Client: An arginine stands out on a helix of my target, the SseB protein N-terminal domain-containing protein from Thomasclavelia. My binder is a nanobody, and both chains are numbered sequentially.

The target, possibly a single domain, is: MIYNYQNNNDLDSLRDILEYLKSNPVYIITKIKISKKRLLTLSKDEIKFLLENPVSIDNKLYFSIFSKKVSKYCLELKLIDYLKLMKKLNVNAIVIDHNLESRLFLSKDTIEYLKYIIAFK

The starting nanobody is: QVQLVESGGGLVQAGGSLRLSCAASGFTDSDGSMRWYRQAPGKEREWVAAIFVANDYPYYADSVKGRFTISRDNAKNTVYLQMNSLKPEDTAVYYCNVNETTSETSAIDYWGQGTQVTVSA

Modelled complex:
């Protein structure tokens, strides 16, 4: 789906990605129990330490999120909040479920288009 | 209003130790954090260490990990920085900071006036 968009510029695939992200819970891992309020006020260095983010895959940096609860400490945030955290980390690409064969990569161009769609929808 | 008073700075030879203290009057946020920053001459202020109030979870910048220990005395509303194996590059003004959340996505930083630490070769 995402790979096909990157190669084909298929807007229907991007709408499917956005609908998935809006309609399904998506989680981040934290090293400790932390409230959503506290998390969103953390500095860059604190976020890097506490969120196990960003991750490096083939020498590229990704913001790592999960489609299921995979650790004792997981938080579900809104898409806009994930984008705020990515901006603080200076990371512009996402990997979903990076430790699974079903992992999904969202490139820089995909993320910029999702921001555009959110702003007009 | 939150007020921060640092103490414990001074001159020490390389390899020595110092313990910094910061009394935080008026800070009541149970979901807050207490932090140490430092600023060397001609450099930007950098984060050193932090501790979450809710569970006393400490975390550190890589440059001080294993040498510095942050701790807190709940009864005195005071945060400490134990600095061991000091190096000349640790020379800086050390600032206490508390971060108090004010809304779901907002917080206010309060800063002390700083305490000078000088490590001679």
């Amino acid at each position: 789906m995402i790979y096909n968009y990157q190669n084909n510029n298929d807007l229907d695939s991007l709408r499917d990605i956005l609908e998935y992200l809006k309609s399904n819970p998506v989680y981040i891992i934290t090293k400790i129990k932390i409230s959503k309020k506290r998390l969103l006020t953390l500095s860059k260095d604190e976020i890097k330490f506490l969120l196990e983010n960003p991750v490096s895959i083939d020498n590229k940096l990704y913001f790592s999120i999960f489609s299921k609860k995979v650790s004792k400490y997981c938080l579900e945030l809104k898409l806009i909040d994930y984008l705020k955290l990515m901006k603080k980390l200076n990371v512009n690409a996402i990997v979903i479920d990076h430790n699974l064969e079903s992992r999904l990569f969202l490139s820089k161009d995909t993320i910029e288009y999702l921001k555009y769609i959110i702003a007009f929808k | 209003q939150v007020q921060l008073v640092e103490s414990g700075g001074g001159l020490v030879q390389a390899g020595g130790s110092l313990r910094l203290s910061c009394a935080a009057s008026g800070f009541t946020d149970s979901d807050g954090s207490m932090r140490w920053y430092r600023q060397a001459p001609g450099k930007e202020r950098e984060w050193v260490a932090a501790i979450f109030v809710a569970n006393d979870y400490p975390y550190y910048a890589d440059s001080v990990k294993g040498r510095f220990t942050i701790s807190r005395d709940n009864a005195k509303n005071t945060v400490y920085l134990q600095m061991n194996s000091l190096k000349p590059e640790d020379t800086a003004v050390y600032y206490c900071n508390v971060n108090e959340t004010t809304s779901e996505t907002s917080a206010i930083d309060y800063w002390g006036q700083g305490t000078q630490v000088t490590v001679s070769a």

Consultant: That is target R38, which hydrogen-bonds with binder D31 and N99. Nearby, target E46 forms a salt bridge with binder R35, while target I32, F49 and L50 offer a hydrophobic surface to the binder's aromatic residues. Every structure and binding verdict here comes from computed models of the interface, not from measurement.

Client: What does S to N at position 103 do, in CDR3?

Consultant: It is predicted to be tolerated, with no real change. Serine and asparagine both only graze target K37, so the position seems peripheral. The starting design remains the parent sequence.

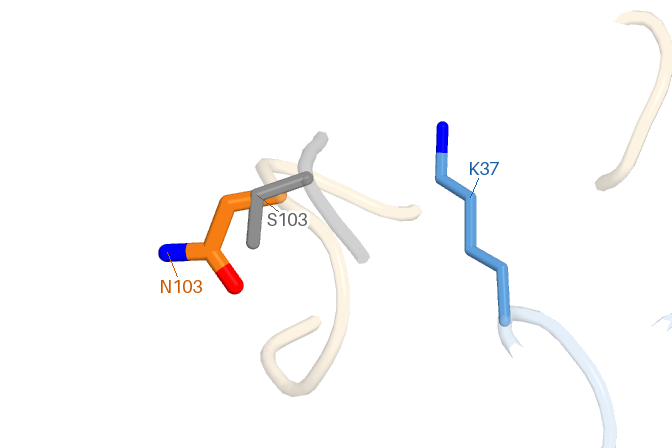
S to N at position 103 beside target K37, with the old side chain gray, the new one orange and target residues blue. Each close-up shows one of several predicted models, with close polar atoms joined by dashes; the text counts only contacts that most of the models share.

Client: In CDR1, what about D to S at position 31 with R to L at position 35?

Consultant: The pair is predicted to diminish binding sharply and is dropped. Binder D31 hydrogen-bonds to target S35 and, through backbone, to R38, while binder R35 pairs with target E46. The variant has no reliable docking geometry. Leucine cannot form that salt bridge, a plausible cost, but either substitution could be responsible.

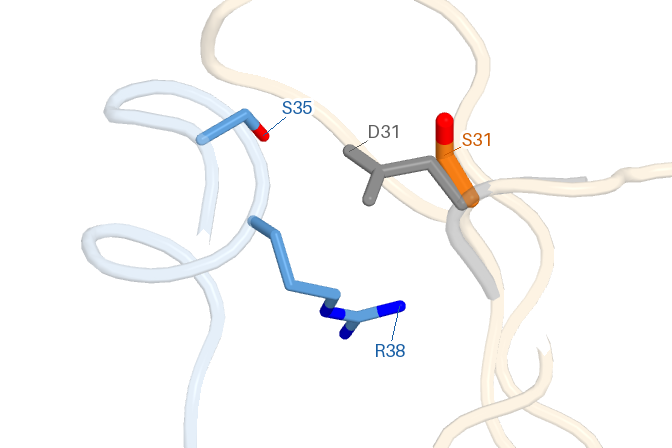
D to S at position 31 near target S35 and R38, with the variant laid onto the parent's pose.

Client: And A to R at position 50, in CDR2, with N to Q at position 99, in CDR3?

Consultant: This variant is far less likely to bind, by the model, so the parent sequence stays. Binder A50 lies at the edge of target E46, and N99 hydrogen-bonds to target R38. No trustworthy pose emerges. Arginine may be too bulky despite its complementary charge, or the longer glutamine may misplace its amide.

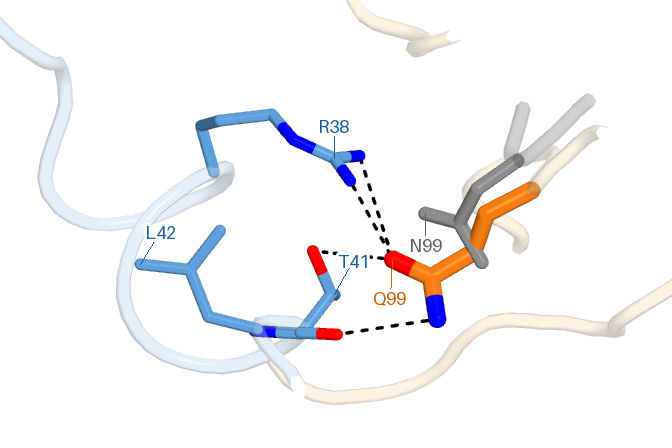
N to Q at position 99 with target R38, T41 and L42.

Client: Take one substitution per loop: G to A at position 32, N to T at position 55 and T to E at position 101.

Consultant: Together they are predicted to be very damaging, and none is kept. Binder G32 and N55 only skim target R38 and K33 respectively, while T101 rests against target K37 and hydrogen-bonds to it. Glutamate might seem suited to a lysine, but the model cannot place this variant convincingly, and the old contacts do not identify the cause.

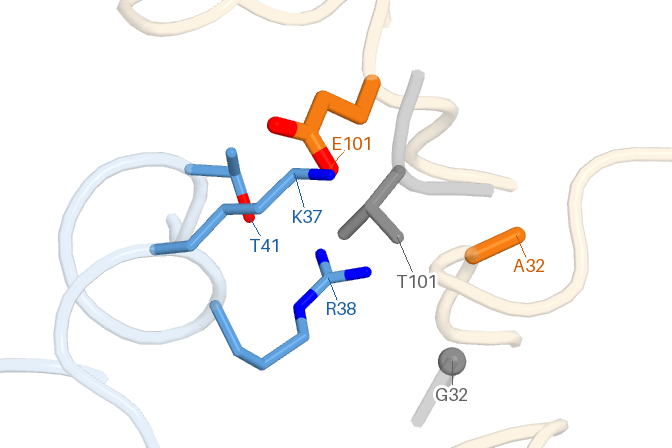
T to E at position 101 and G to A at position 32, with target K37, R38 and T41.

Client: How does Y to Q at position 59 fare, in CDR2?

Consultant: It is predicted to boost binding, and this variant becomes the parent sequence. Tyrosine hydrogen-bonds to target E46 and lies against E46, F49 and L50. Glutamine keeps only the F49 and L50 contacts, but binder S33 now hydrogen-bonds to E46, and binder Y57 reaches F49. A slimmer side chain may let its neighbors settle closer.

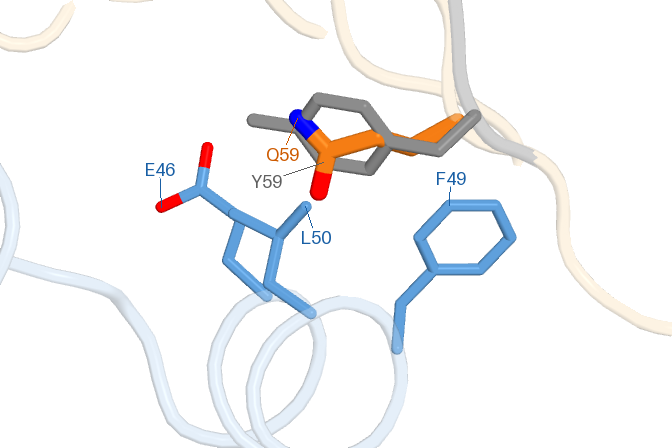
Y to Q at position 59 with target E46, F49 and L50.

Client: What about Y to L at position 57, T to K at position 101 and A to P at position 107?

Consultant: Predicted binding diminishes greatly, and all three are discarded. In the parent sequence, CDR2's Y57 covers target I32, F49 and L50, while CDR3's T101 and A107 touch target K37 and T41 respectively. The variant's placement is uncertain. Losing the broad ring, setting lysine beside lysine and stiffening the loop are all possible causes.

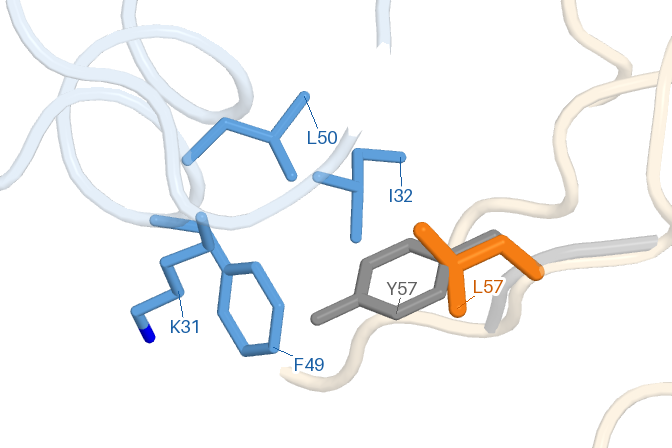
Y to L at position 57 near target K31, I32, F49 and L50, with the variant superimposed on the parent's pose.

Client: Within CDR3, how about T to P at position 101 with E to M at position 104?

Consultant: This pair is predicted to be strongly damaging, leaving the parent sequence unchanged. Proline extends threonine's contact with target K37 to R38, and methionine lies along target K36 and K37, which glutamate only brushes. However, binder F52 loses its contact with R38. Added local packing need not improve the whole interface.

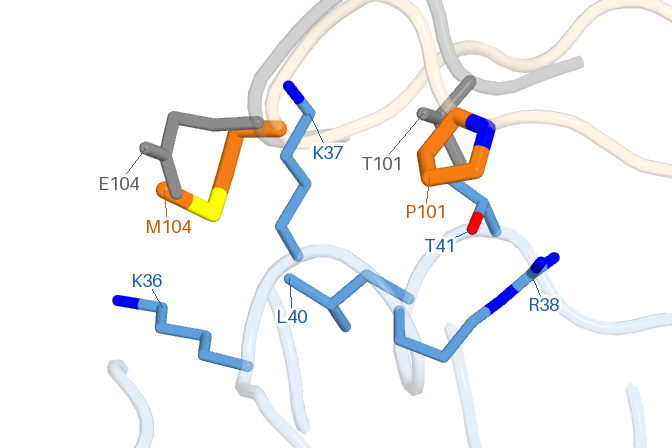
T to P at position 101 and E to M at position 104, with target K36, K37, R38, L40 and T41.

Client: Consider G to R at position 32, S to R at position 33 and N to L at position 99.

Consultant: The model makes this variant much less likely to bind, and it is set aside. In CDR1, G32 sits just beside target R38 and S33 hydrogen-bonds to target E46, while CDR3's N99 bonds to R38. No dependable pose remains. The new arginines may crowd and repel R38, and leucine's side chain cannot hydrogen-bond.

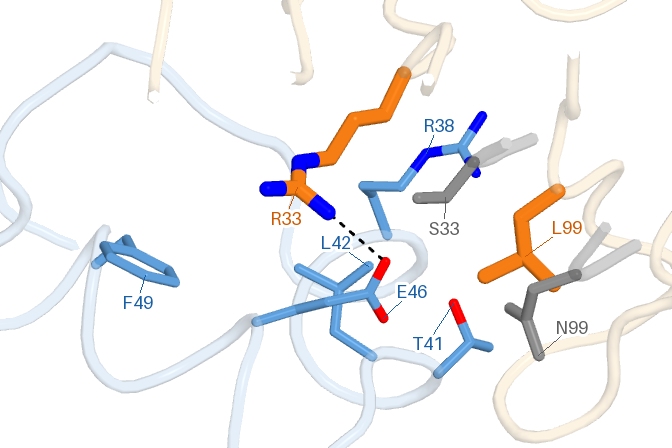
S to R at position 33 and N to L at position 99, with target R38, T41, L42, E46 and F49.

Client: What does E to M at position 104 do alone?

Consultant: It is predicted to diminish binding, so it is not carried forward. Glutamate has only marginal contact with target K36, K37 and L40. Methionine settles against K37, and binder D31 gains a hydrogen bond to target S35. Those gains do not explain the decline, though losing a negative charge near lysines might matter in this parent sequence.

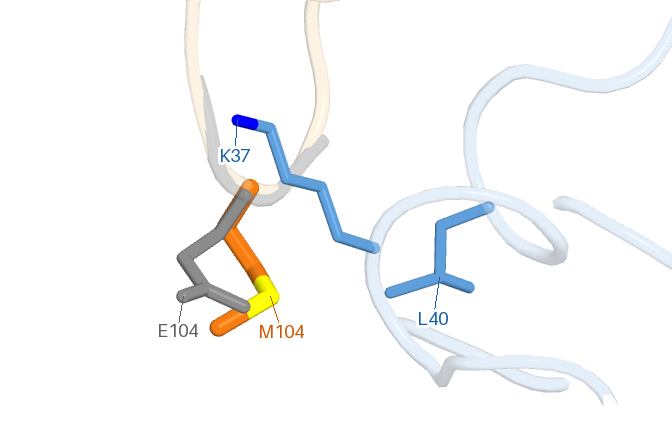
E to M at position 104 with target K37 and L40.

Client: And S to V at position 33 with Q to M at position 59?

Consultant: The combination is predicted to be advantageous and gives the new parent sequence. Valine trades serine's hydrogen bond with target E46 for packing against target R38. Methionine retains target F49 and L50 and adds E46, which binder R35 and framework W47 now also press against. Nonpolar groups may fit well along the carbon stems of these charged residues, though the credit cannot be divided.

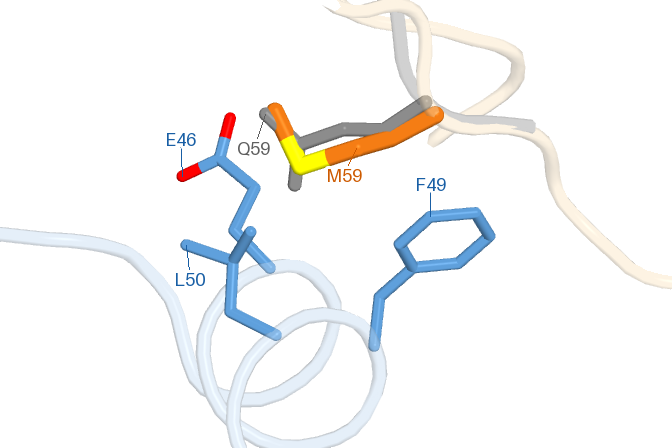
Q to M at position 59 with target E46, F49 and L50.

Client: In CDR2, what about A to E at position 54 with M to Y at position 59?

Consultant: Binding is predicted to diminish steeply, so neither is retained. Alanine has no consistent target contact, and glutamate hardly reaches target K33. Tyrosine restores the hydrogen bond to target E46 and still touches F49, but loses methionine's contact with L50. Binder W47 also loses target D45 and E46, and binder A50 loses E46. The ring may hold its neighbors away, consistent with the earlier single substitution here, although the glutamate could contribute.

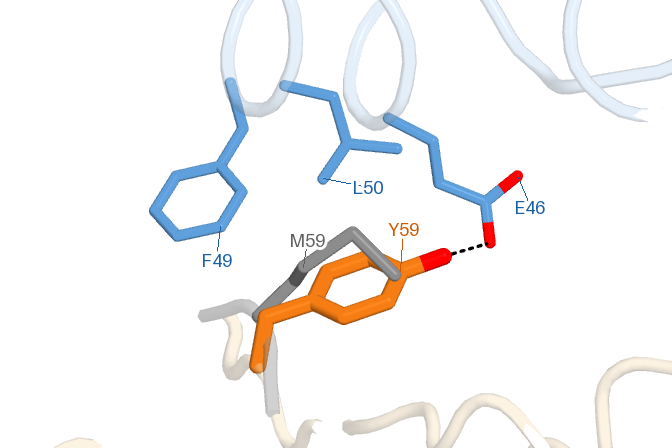
M to Y at position 59 with target E46, F49 and L50.

Client: How do Y to F at position 57 and N to D at position 99 compare?

Consultant: They are predicted to be tolerated, about level with the parent sequence, which stays. Phenylalanine keeps tyrosine's contacts with target I32, F49 and L50 and adds K31. Aspartate turns the hydrogen bond with target R38 into a salt bridge. Both preserve size and shape, which may explain the tolerance.

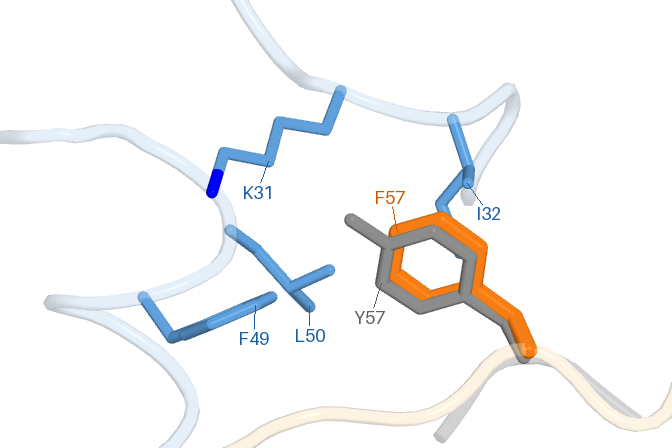
Y to F at position 57 with target K31, I32, F49 and L50.

Client: What about R to F at position 35 with N to Q at position 99?

Consultant: By the model, this variant is far less likely to bind, and it goes no further. Binder R35 packs and forms a salt bridge with target E46, despite the like charge of target R38 nearby, and binder N99 bonds to R38. The model finds no convincing arrangement without them. Removing the charge or lengthening the amide side chain could each be responsible.

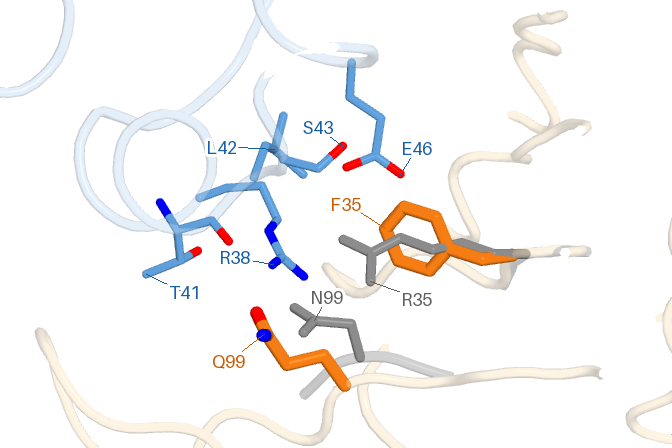
R to F at position 35 and N to Q at position 99 near target R38, T41, L42, S43 and E46, with the variant overlaid on the parent's pose.

Client: Take F to L at position 52, in CDR2, with T to P at position 101 and E to M at position 104.

Consultant: The trio is predicted to boost binding and becomes the parent sequence. Phenylalanine contacts target I32, I34, R38, L42 and L50, whereas leucine only grazes I32, I34 and L50. Proline keeps threonine's contacts with target K37 and R38, and methionine lies along K36 and K37, where glutamate just brushes K37. Binder V33 now meets target L42, and binder Y57 hydrogen-bonds to the backbone of target F49.

The same CDR3 pair is predicted to be damaging in the earlier setting, so context matters. The smaller leucine may permit a better fit, but positions 33 and 59 also differ.

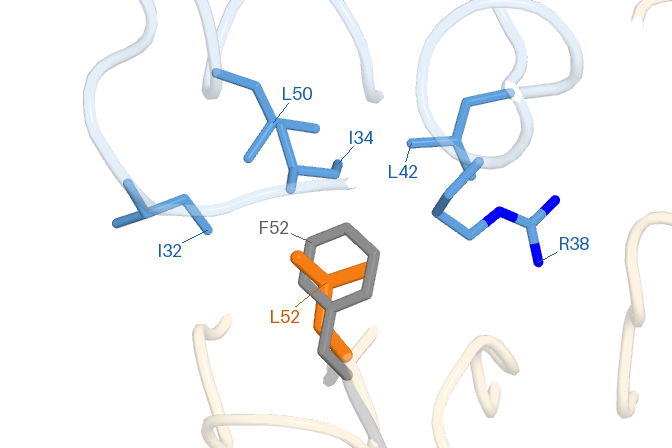
F to L at position 52 with target I32, I34, R38, L42 and L50.

Client: And R to N at position 35 with P to D at position 101?

Consultant: That is predicted to be severely damaging, and the parent sequence stands. Asparagine offers target E46 a hydrogen bond in place of arginine's salt bridge and packing. Aspartate forms a salt bridge with target K37 but gives up proline's packing on K37 and R38. The hydrogen bonds from binder D31 to target S35 and from binder Y57 to target F49 also vanish. The new charge pair apparently cannot offset these losses.

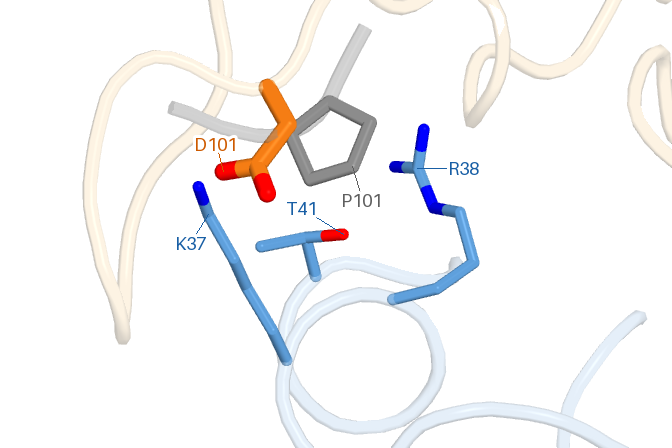
P to D at position 101 with target K37, R38 and T41.

Client: Which design comes out best, and what does this target want?

Consultant: The best carries V33, L52, M59, P101 and M104. It is far more likely to bind than the start, by the model, although its interface is predicted with only moderate confidence.

Its sequence is: QVQLVESGGGLVQAGGSLRLSCAASGFTDSDGVMRWYRQAPGKEREWVAAILVANDYPMYADSVKGRFTISRDNAKNTVYLQMNSLKPEDTAVYYCNVNEPTSMTSAIDYWGQGTQVTVSA

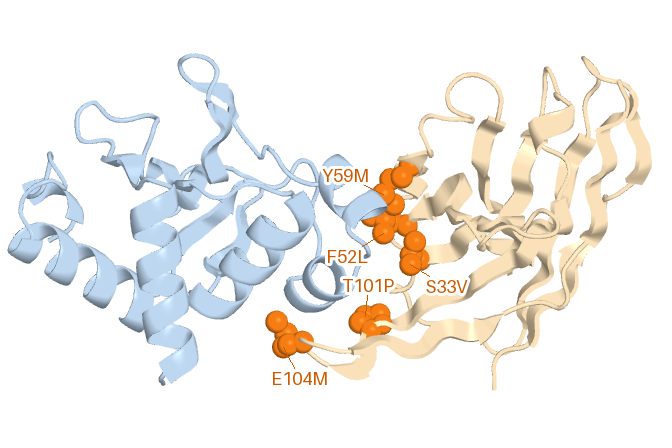
The final complex, with the target pale blue, the binder pale orange and side chains that differ from the start as orange spheres.

Consultant: The predictions favor short polar partners for target R38: binder D31, which also bonds to target S35, and asparagine or possibly aspartate at position 99. They favor arginine at position 35 for target E46. Every variant replacing it fares far worse, though always with another substitution present.

Around target I32, D45, E46, F49 and L50, they favor binder W47, a small A50, an aromatic ring at position 57 and flexible methionine rather than tyrosine at position 59. Binder V33 supplies compact packing against target L42. Binder P101 and M104 suit the stems of target K36, K37 and R38, but are favored only alongside V33, L52 and M59.

The combinations to avoid, by these predictions, put bulky positive residues at positions 32, 33 or 50, longer side chains at position 99, or a charge at position 101. Overall fit appears to matter more than any added charge pair.